# Redesigning a nanobody against a Streptomyces helix-turn-helix protein

The target is a helix-turn-helix protein from Streptomyces.

Target sequence: MGDQVWEDGDMRAEKPRSYVIEGQWPYAVLDEEAPVAAHYGQEVALRVAEAMKLRGLTQEALARRADLGQVTISRVLQGEVYPDLVTLAKLEQALRADVYPTGLYRVHE

Starting nanobody (both chains are numbered sequentially, not by an antibody scheme): QVQLVESGGGLVQPGRSLRLSCAASGYTSRIKWMAWYRQAPGKQRELVASISRSGYTDYADSVKGRFTISRDNGKNTVYLQMNSLKPEDTAVYYCNVGANDYWGQGTQVTVSS

Co-folded model of the target and the binder:
């Protein structure tokens, strides 16, 4: 065995969906110890998904409108990344929606 | 494991208002998102309005400015206030929590002269 024989896997790099304990992302229940950022990632995914339904947009159409890669949108929706400020700004402009969940920290101490 | 009970539908004249209610019970702590959908005869069910656990709301363009989704402080009841109703709003209205996990029975709204 090498120097590192014990497993602490999930403690190193935690994409938002890795905290799911029940149900299906993004409607899933997250671990009670999930960082507040994972809840922000979840709410962003929920808001983008619902906005797409309300506006009749595919991921491809949203990508063109937002000037983003379709892979970027897919990763945000699937909880594979924490979206950066540029991505959030482009999504908000394209959807004409408040994608960033202002004040969510108050619900998730 | 969530039960949804819808109410408030009916027959009204154009320009009038209705308020729909959806009471959720059972394992409600997992509810992150509640929504109203509607289905008119011969059409696909469409999302009308949604509300997140944090109180964020969004609407279909066809109802924006006329409909208001809200929820009570207990987070177990969602409402749809429908003002300035038009014949085009005639549909069965469904409450939904989660994507497709839990649905109510639907309530008929008919807007007719």

All structures and verdicts on binding here are computed, not measured.

## Step 1: W33V, Y56F, G98N

Problem: What happens with one change in each of the binder's CDR loops?

Solution: W33V, Y56F and G98N give a better predicted binder, which becomes the reference. In CDR1, V33 still touches target Y27, L46 and E50, but gives up tryptophan's contact with R47 and hydrogen bond to E50. In CDR2, F56 lies against target R47 and D98, as tyrosine did. In CDR3, N98 packs against target Y27, which glycine hardly reached, and binder K32 joins it. Fuller packing around that ring may outweigh lost hydrogen bonds, though no change is tested alone.

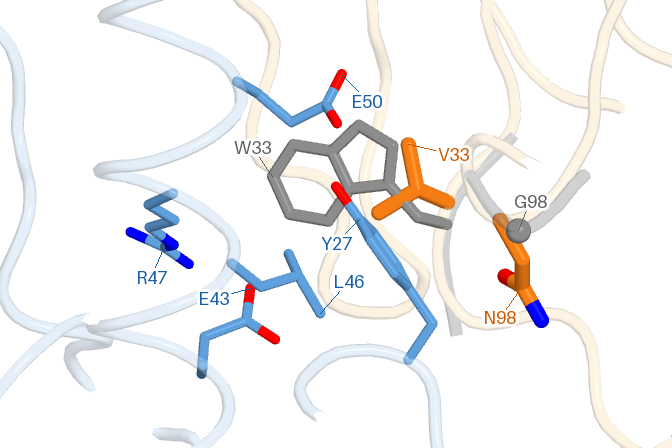
W33V and G98N near target Y27, L46 and E50, with old side chains gray, new ones orange and target residues blue. Here and below, any dashes link polar atoms that lie close in one sampled model; the description keeps to bonds found in a majority of the models.

## Step 2: D58L

Problem: How does leucine compare with aspartate at this CDR2 position?

Solution: D58L ranks about level with the reference and is not kept. Binder D58 touches L54 and forms a salt bridge with R55, both on a target helix. Leucine gives up the bridge but lies against E50, A51 and L54, apparently an even trade.

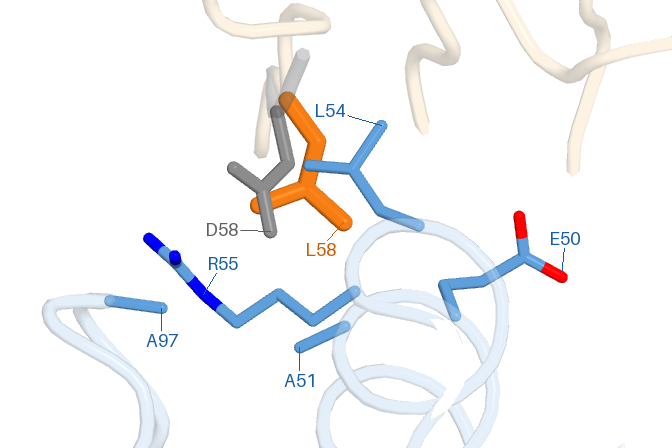
D58L beside target E50, A51, L54 and R55.

## Step 3: A99P

Problem: What does proline do in CDR3?

Solution: With A99P the modelled interaction gets weaker, so alanine stays. Both residues rest on target Y27, and the contacts don't explain the drop. Proline's rigid backbone may suit this short loop less well.

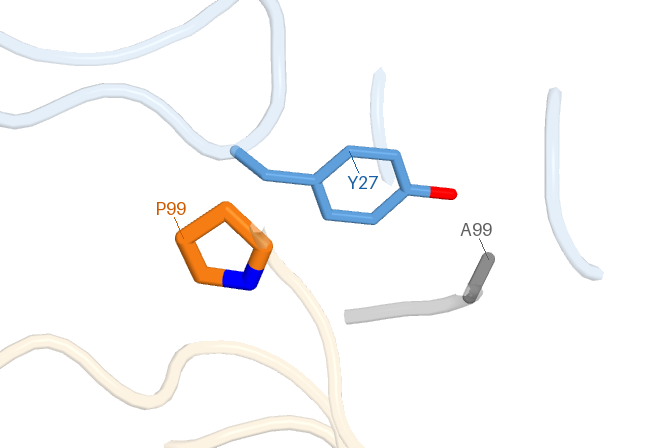
A99P beside target Y27, with the old binder laid onto the new pose.

## Step 4: R30K, S54T, D58E

Problem: How do three chemically conservative changes fare?

Solution: R30K, S54T and D58E rank far lower and are dropped. Binder K30 keeps the salt bridge to target E22, T54 the hydrogen bonds to E43 and R47, and E58 the bridge to R55. All three even add packing, so the contacts leave this large loss unexplained.

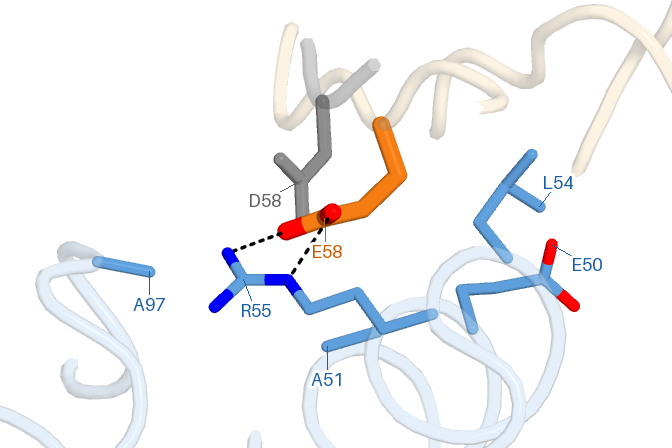
D58E beside target A51, L54 and R55.

## Step 5: Y27W, F56Y, D58Q, A99I

Problem: What comes of larger side chains at four binder positions?

Solution: Y27W, F56Y, D58Q and A99I make a much poorer predicted binder, and the reference stands. Binder W27, like the tyrosine before it, only grazes target E22. Y56 adds a hydrogen bond to the backbone of target D98, Q58 swaps the R55 salt bridge for a bond to R47's backbone, and I99 reaches E50. The added contacts offer no clear culprit.

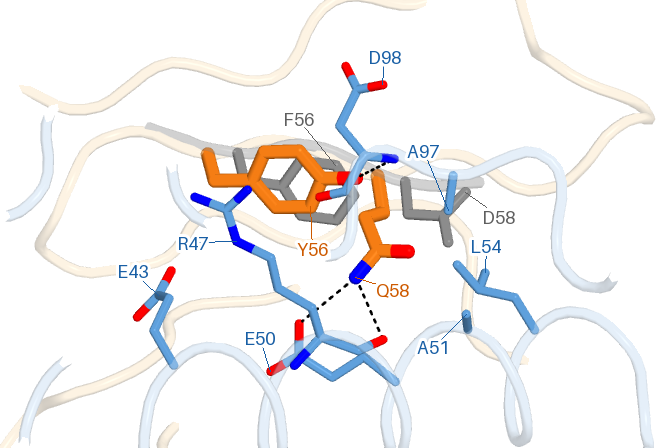
D58Q and F56Y near target R47, L54 and D98.

## Step 6: K32Q

Problem: Does it matter whether this CDR1 position is charged?

Solution: K32Q strengthens the modelled interaction and becomes the reference. Glutamine packs on target Y27, as lysine did, and adds a hydrogen bond to the backbone of A28. Binder N98 also gains one to the backbone of target Y27. An amide can both donate and accept hydrogen bonds, which probably suits this loop's exposed backbone.

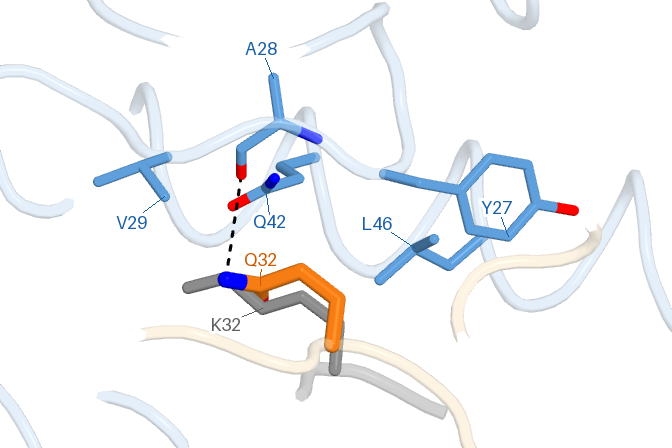
K32Q beside target Y27 and A28.

## Step 7: Y27H, S29K, F56I, D58E

Problem: What follows from two changes each in CDR1 and CDR2?

Solution: Y27H, S29K, F56I and D58E rank far lower and are discarded. In the reference, binder Y27 hydrogen-bonds to target E22, S29 has no lasting contact, F56 covers R47 and D98, and D58 pairs with R55. The variant cannot be placed reliably on the target, so there are no new contacts to compare.

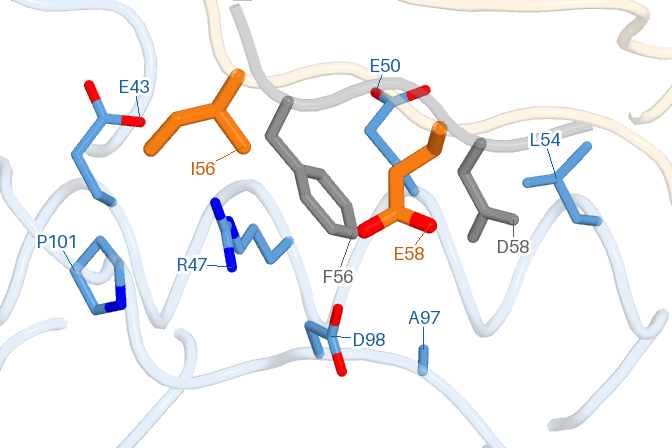
D58E and F56I with target R47, L54 and D98.

## Step 8: Y27W, Q32V, S52D

Problem: How does the binder respond to two CDR1 changes and an acid in CDR2?

Solution: Y27W, Q32V and S52D weaken the modelled interaction, so none is kept. Binder W27 loses hold of target E22. V32 touches L46 but lacks glutamine's bond to A28. D52 gains a salt bridge to R47, yet sits near the negative E43, to which serine hydrogen-bonded. Lost bonds and repulsion could both contribute.

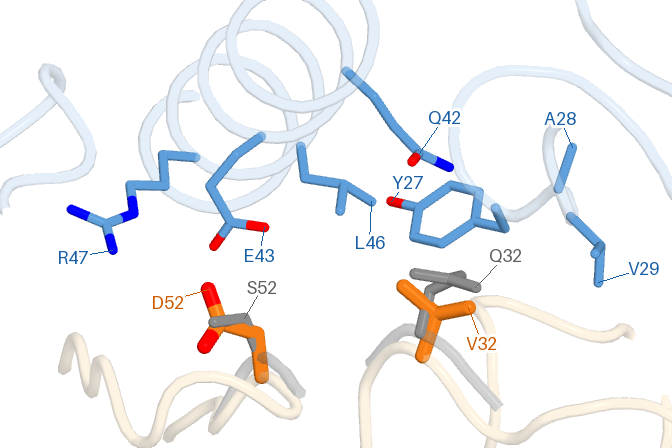
Q32V and S52D near target A28, E43, L46 and R47.

## Step 9: D58L

Problem: Does leucine at binder position 58 behave differently with Q32 present?

Solution: D58L again leaves the ranking essentially unchanged, and D58 stays. Leucine once more exchanges the bridge to target R55 for packing on E50 and A51, which suggests this salt bridge is replaceable.

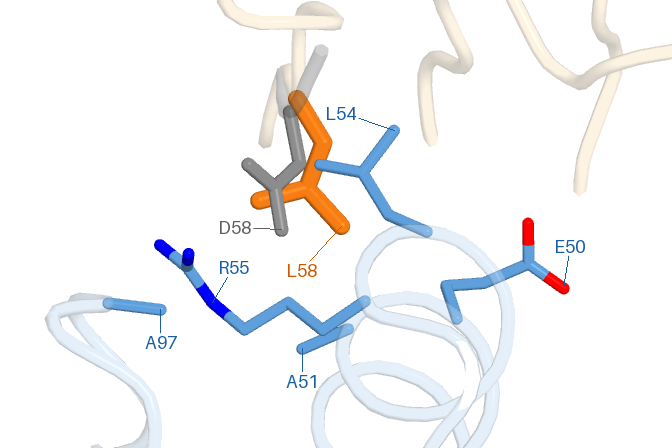
D58L with target E50, A51, L54 and R55.

## Step 10: Q32S

Problem: How does a shorter polar residue compare with glutamine?

Solution: Q32S is a poorer predicted binder, so glutamine remains. Serine hydrogen-bonds to the backbone of target Y27 instead of A28, and binder N98 loses its own bond to that backbone. Glutamine's reach seems to matter: lysine, valine and serine all miss the A28 bond.

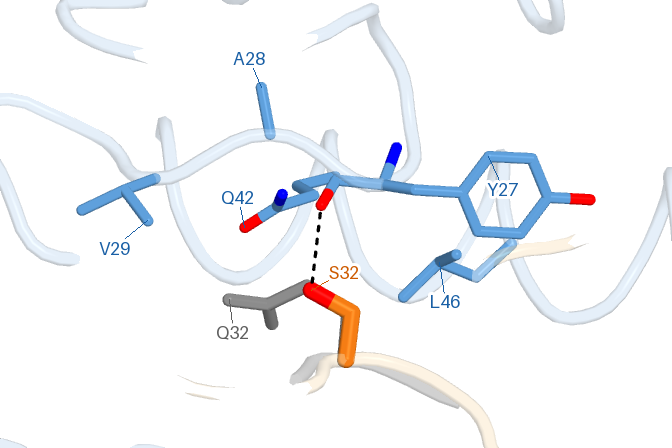
Q32S beside target Y27 and A28.

## Step 11: R30I, S52L, S54T, D58L

Problem: What happens when four binder positions become more hydrophobic?

Solution: R30I, S52L, S54T and D58L rank higher, and all four enter the reference. I30 keeps arginine's contact with target V29. L52 trades a hydrogen bond to E43 for packing on L46. T54 bonds to and packs against E43 but loses R47, while L58 leaves L54 and R55 for E50 and A51. Binder K64 also no longer sits near the like-charged R55.

Nonpolar cover of the helix plausibly helps, but no single change can take the credit. D58L alone was neutral, and S54T also appeared in step 4's large drop.

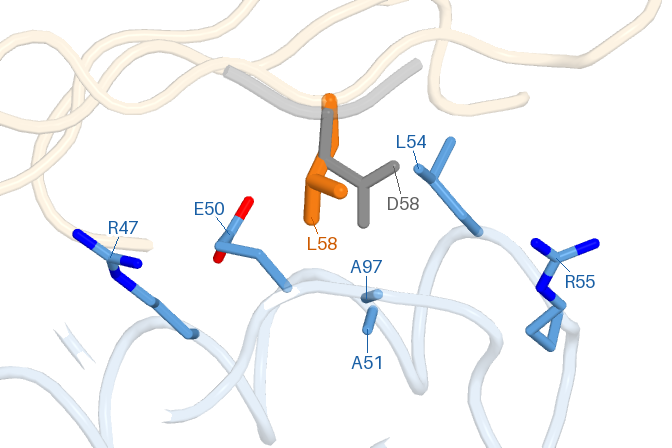
D58L near target E50, A51, L54 and R55.

## Step 12: V33M, S50K, F56S, N98I

Problem: What is the effect of changing four contact residues across the CDRs?

Solution: V33M, S50K, F56S and N98I give a far poorer predicted binder and are set aside. In the reference, binder V33 and N98 touch target Y27, S50 hydrogen-bonds to E50, and F56 covers R47 and D98. No dependable pose emerges for the variant, so the cause stays open.

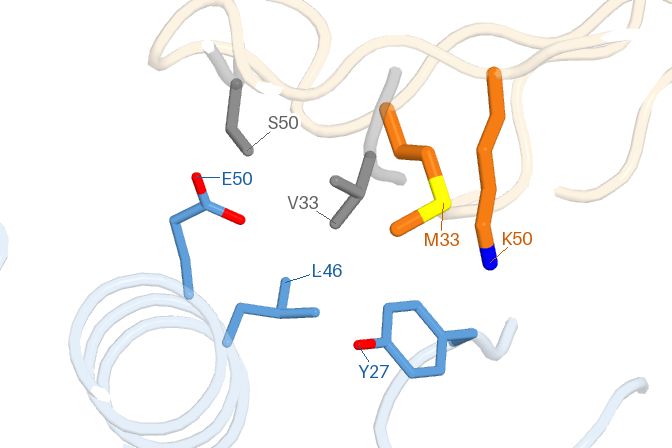
V33M and S50K with target Y27, L46 and E50.

## Step 13: V33W, F56W, A99D

Problem: How do two tryptophans and a CDR3 acid fare?

Solution: The modelled interaction gets weaker with V33W, F56W and A99D, and the reference holds. Binder W33 regains its hydrogen bond to target E50, W56 bonds to the backbone of D98, and D99 forms a salt bridge with K53. These gains don't explain the result, though burying polar groups can cost more than their bonds repay.

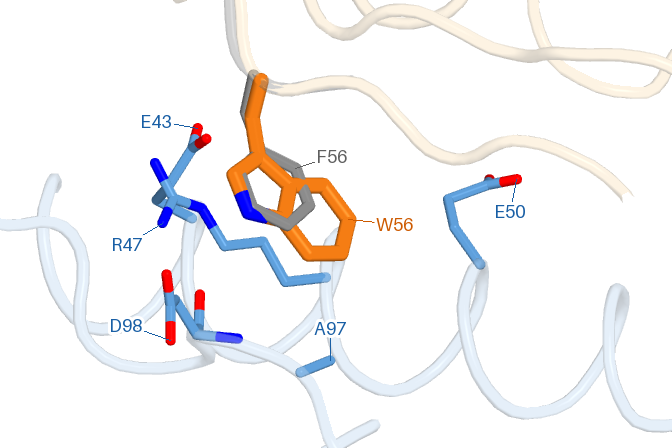
F56W beside target R47, A97 and D98.

## Step 14: V33M, L52E, A99Y

Problem: What do methionine, glutamate and tyrosine bring to these binder positions?

Solution: V33M, L52E and A99Y rank far lower and are not adopted. M33 keeps target Y27 but loses E50, while Y99 spreads from Y27 to E50 and K53. E52 still touches L46 but lies close to both E43 and E50, and binder S50 loses its bond to E50. Repulsion is a likely contributor, echoing D52 in step 8.

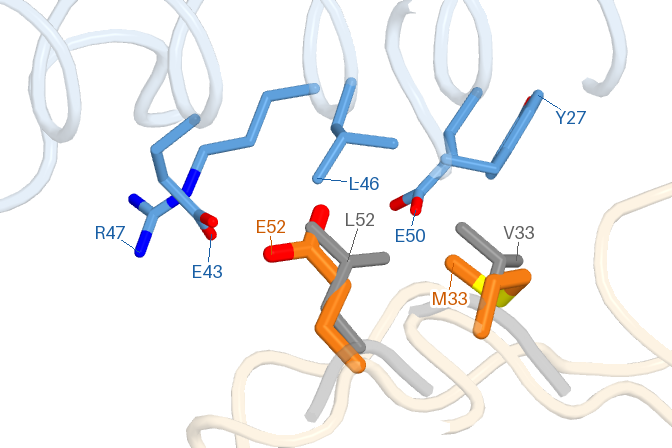
L52E and V33M near target Y27, E43, L46 and E50.

## Step 15: S29Y, L52H, Y59V, N98M

Problem: What results from four changes in side-chain shape?

Solution: S29Y, L52H, Y59V and N98M yield a poorer predicted binder, so the reference is unchanged. Binder Y29 gains packing on target E22 and V29, and H52 keeps L46 while bonding to E43. V59, like tyrosine, only brushes L54. M98 nearly loses target Y27, and binder I30 loses V29, so looser contact with that loop may offset the gains.

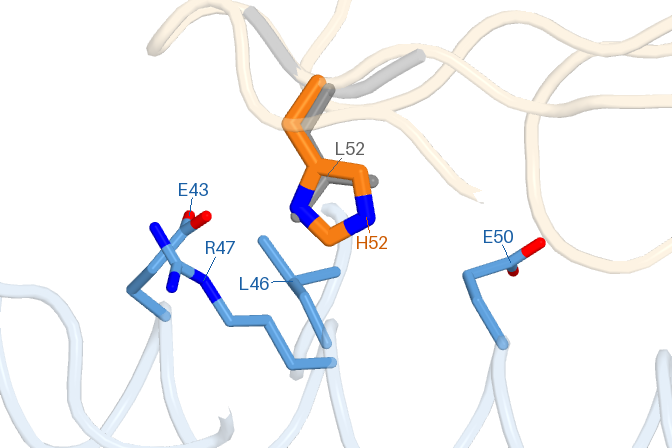
L52H beside target E43, L46 and R47.

## Step 16: S29A, L52S, F56M, A99Q

Problem: What if serine returns to binder position 52 alongside three other changes?

Solution: S29A, L52S, F56M and A99Q rank lower and are left behind. A29 loses serine's faint contact with target E22, and S52 trades L46 for a bond to E43. M56 keeps R47 but shifts from D98 to E43 and P101. Q99 leaves target Y27 to bond with A49 and E50, and binder V33 loses that ring too, which may explain the drop.

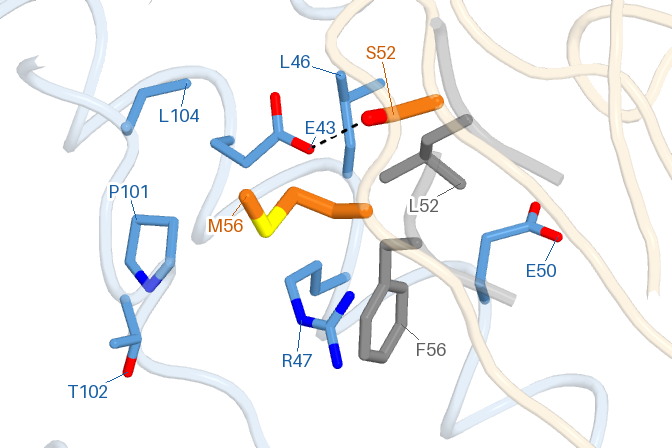
F56M and L52S near target E43, L46, R47 and P101.

## Step 17: S29G, I30G, T54S

Problem: What happens when three binder side chains shrink?

Solution: With S29G, I30G and T54S, predicted binding stays about the same, and the changes are not kept. G29 bonds to target E22 through its backbone, G30 only skims V29, and S54 keeps the E43 bond without threonine's packing. These side chains may matter little, or the effects may cancel.

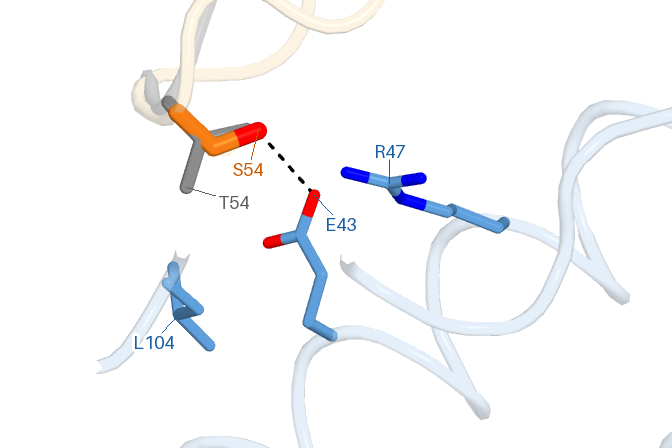
T54S beside target E43 and R47.

## The best design

The step 11 reference is the best overall, carrying R30I, K32Q, W33V, S52L, S54T, Y56F, D58L and G98N. It ranks far above the start, and its interface is predicted with confidence.

Final sequence: QVQLVESGGGLVQPGRSLRLSCAASGYTSIIQVMAWYRQAPGKQRELVASILRTGFTLYADSVKGRFTISRDNGKNTVYLQMNSLKPEDTAVYYCNVNANDYWGQGTQVTVSS

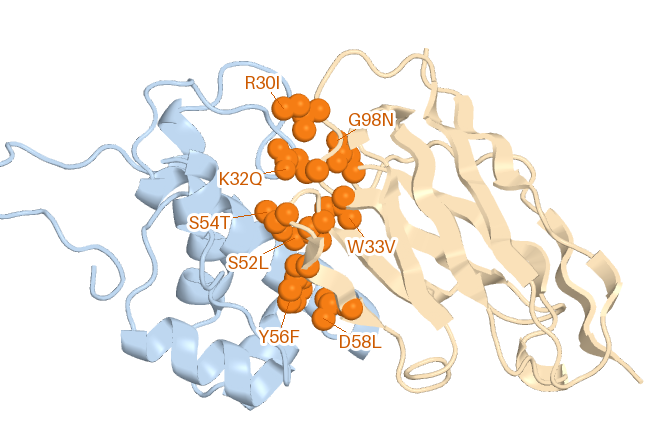
The whole final complex, with the target pale blue, the binder pale orange and side chains that differ from the start as orange spheres.

## What this target wants from a binder

At the target's Y27 loop, the predictions favor close packing from binder Q32, V33, N98 and A99, with I30 beside target V29. Single changes give the firmest lessons: glutamine at 32, which bonds to the backbone of target A28, outranks lysine and serine, and alanine at 99 outranks proline.

Along the helix from target E43 to R55, they favor mostly uncharged side chains, though this evidence comes largely from grouped changes. Binder L52 covers L46, F56 covers R47 and nearby D98, and L58 lies on E50 and A51, where aspartate is a comparable alternative. Small hydroxyl residues at binder positions 50 and 54 bond to E50 and E43. In the framework, binder L47 packs on K53 and L54, and D61 pairs with R55.

The predictions argue against acids at binder position 52, near target E43 and E50, and against loosening contact with target Y27. Every variant that replaces binder Y27, V33, F56 or A99 in a reference also ranks lower, even when it gains hydrogen bonds or a salt bridge.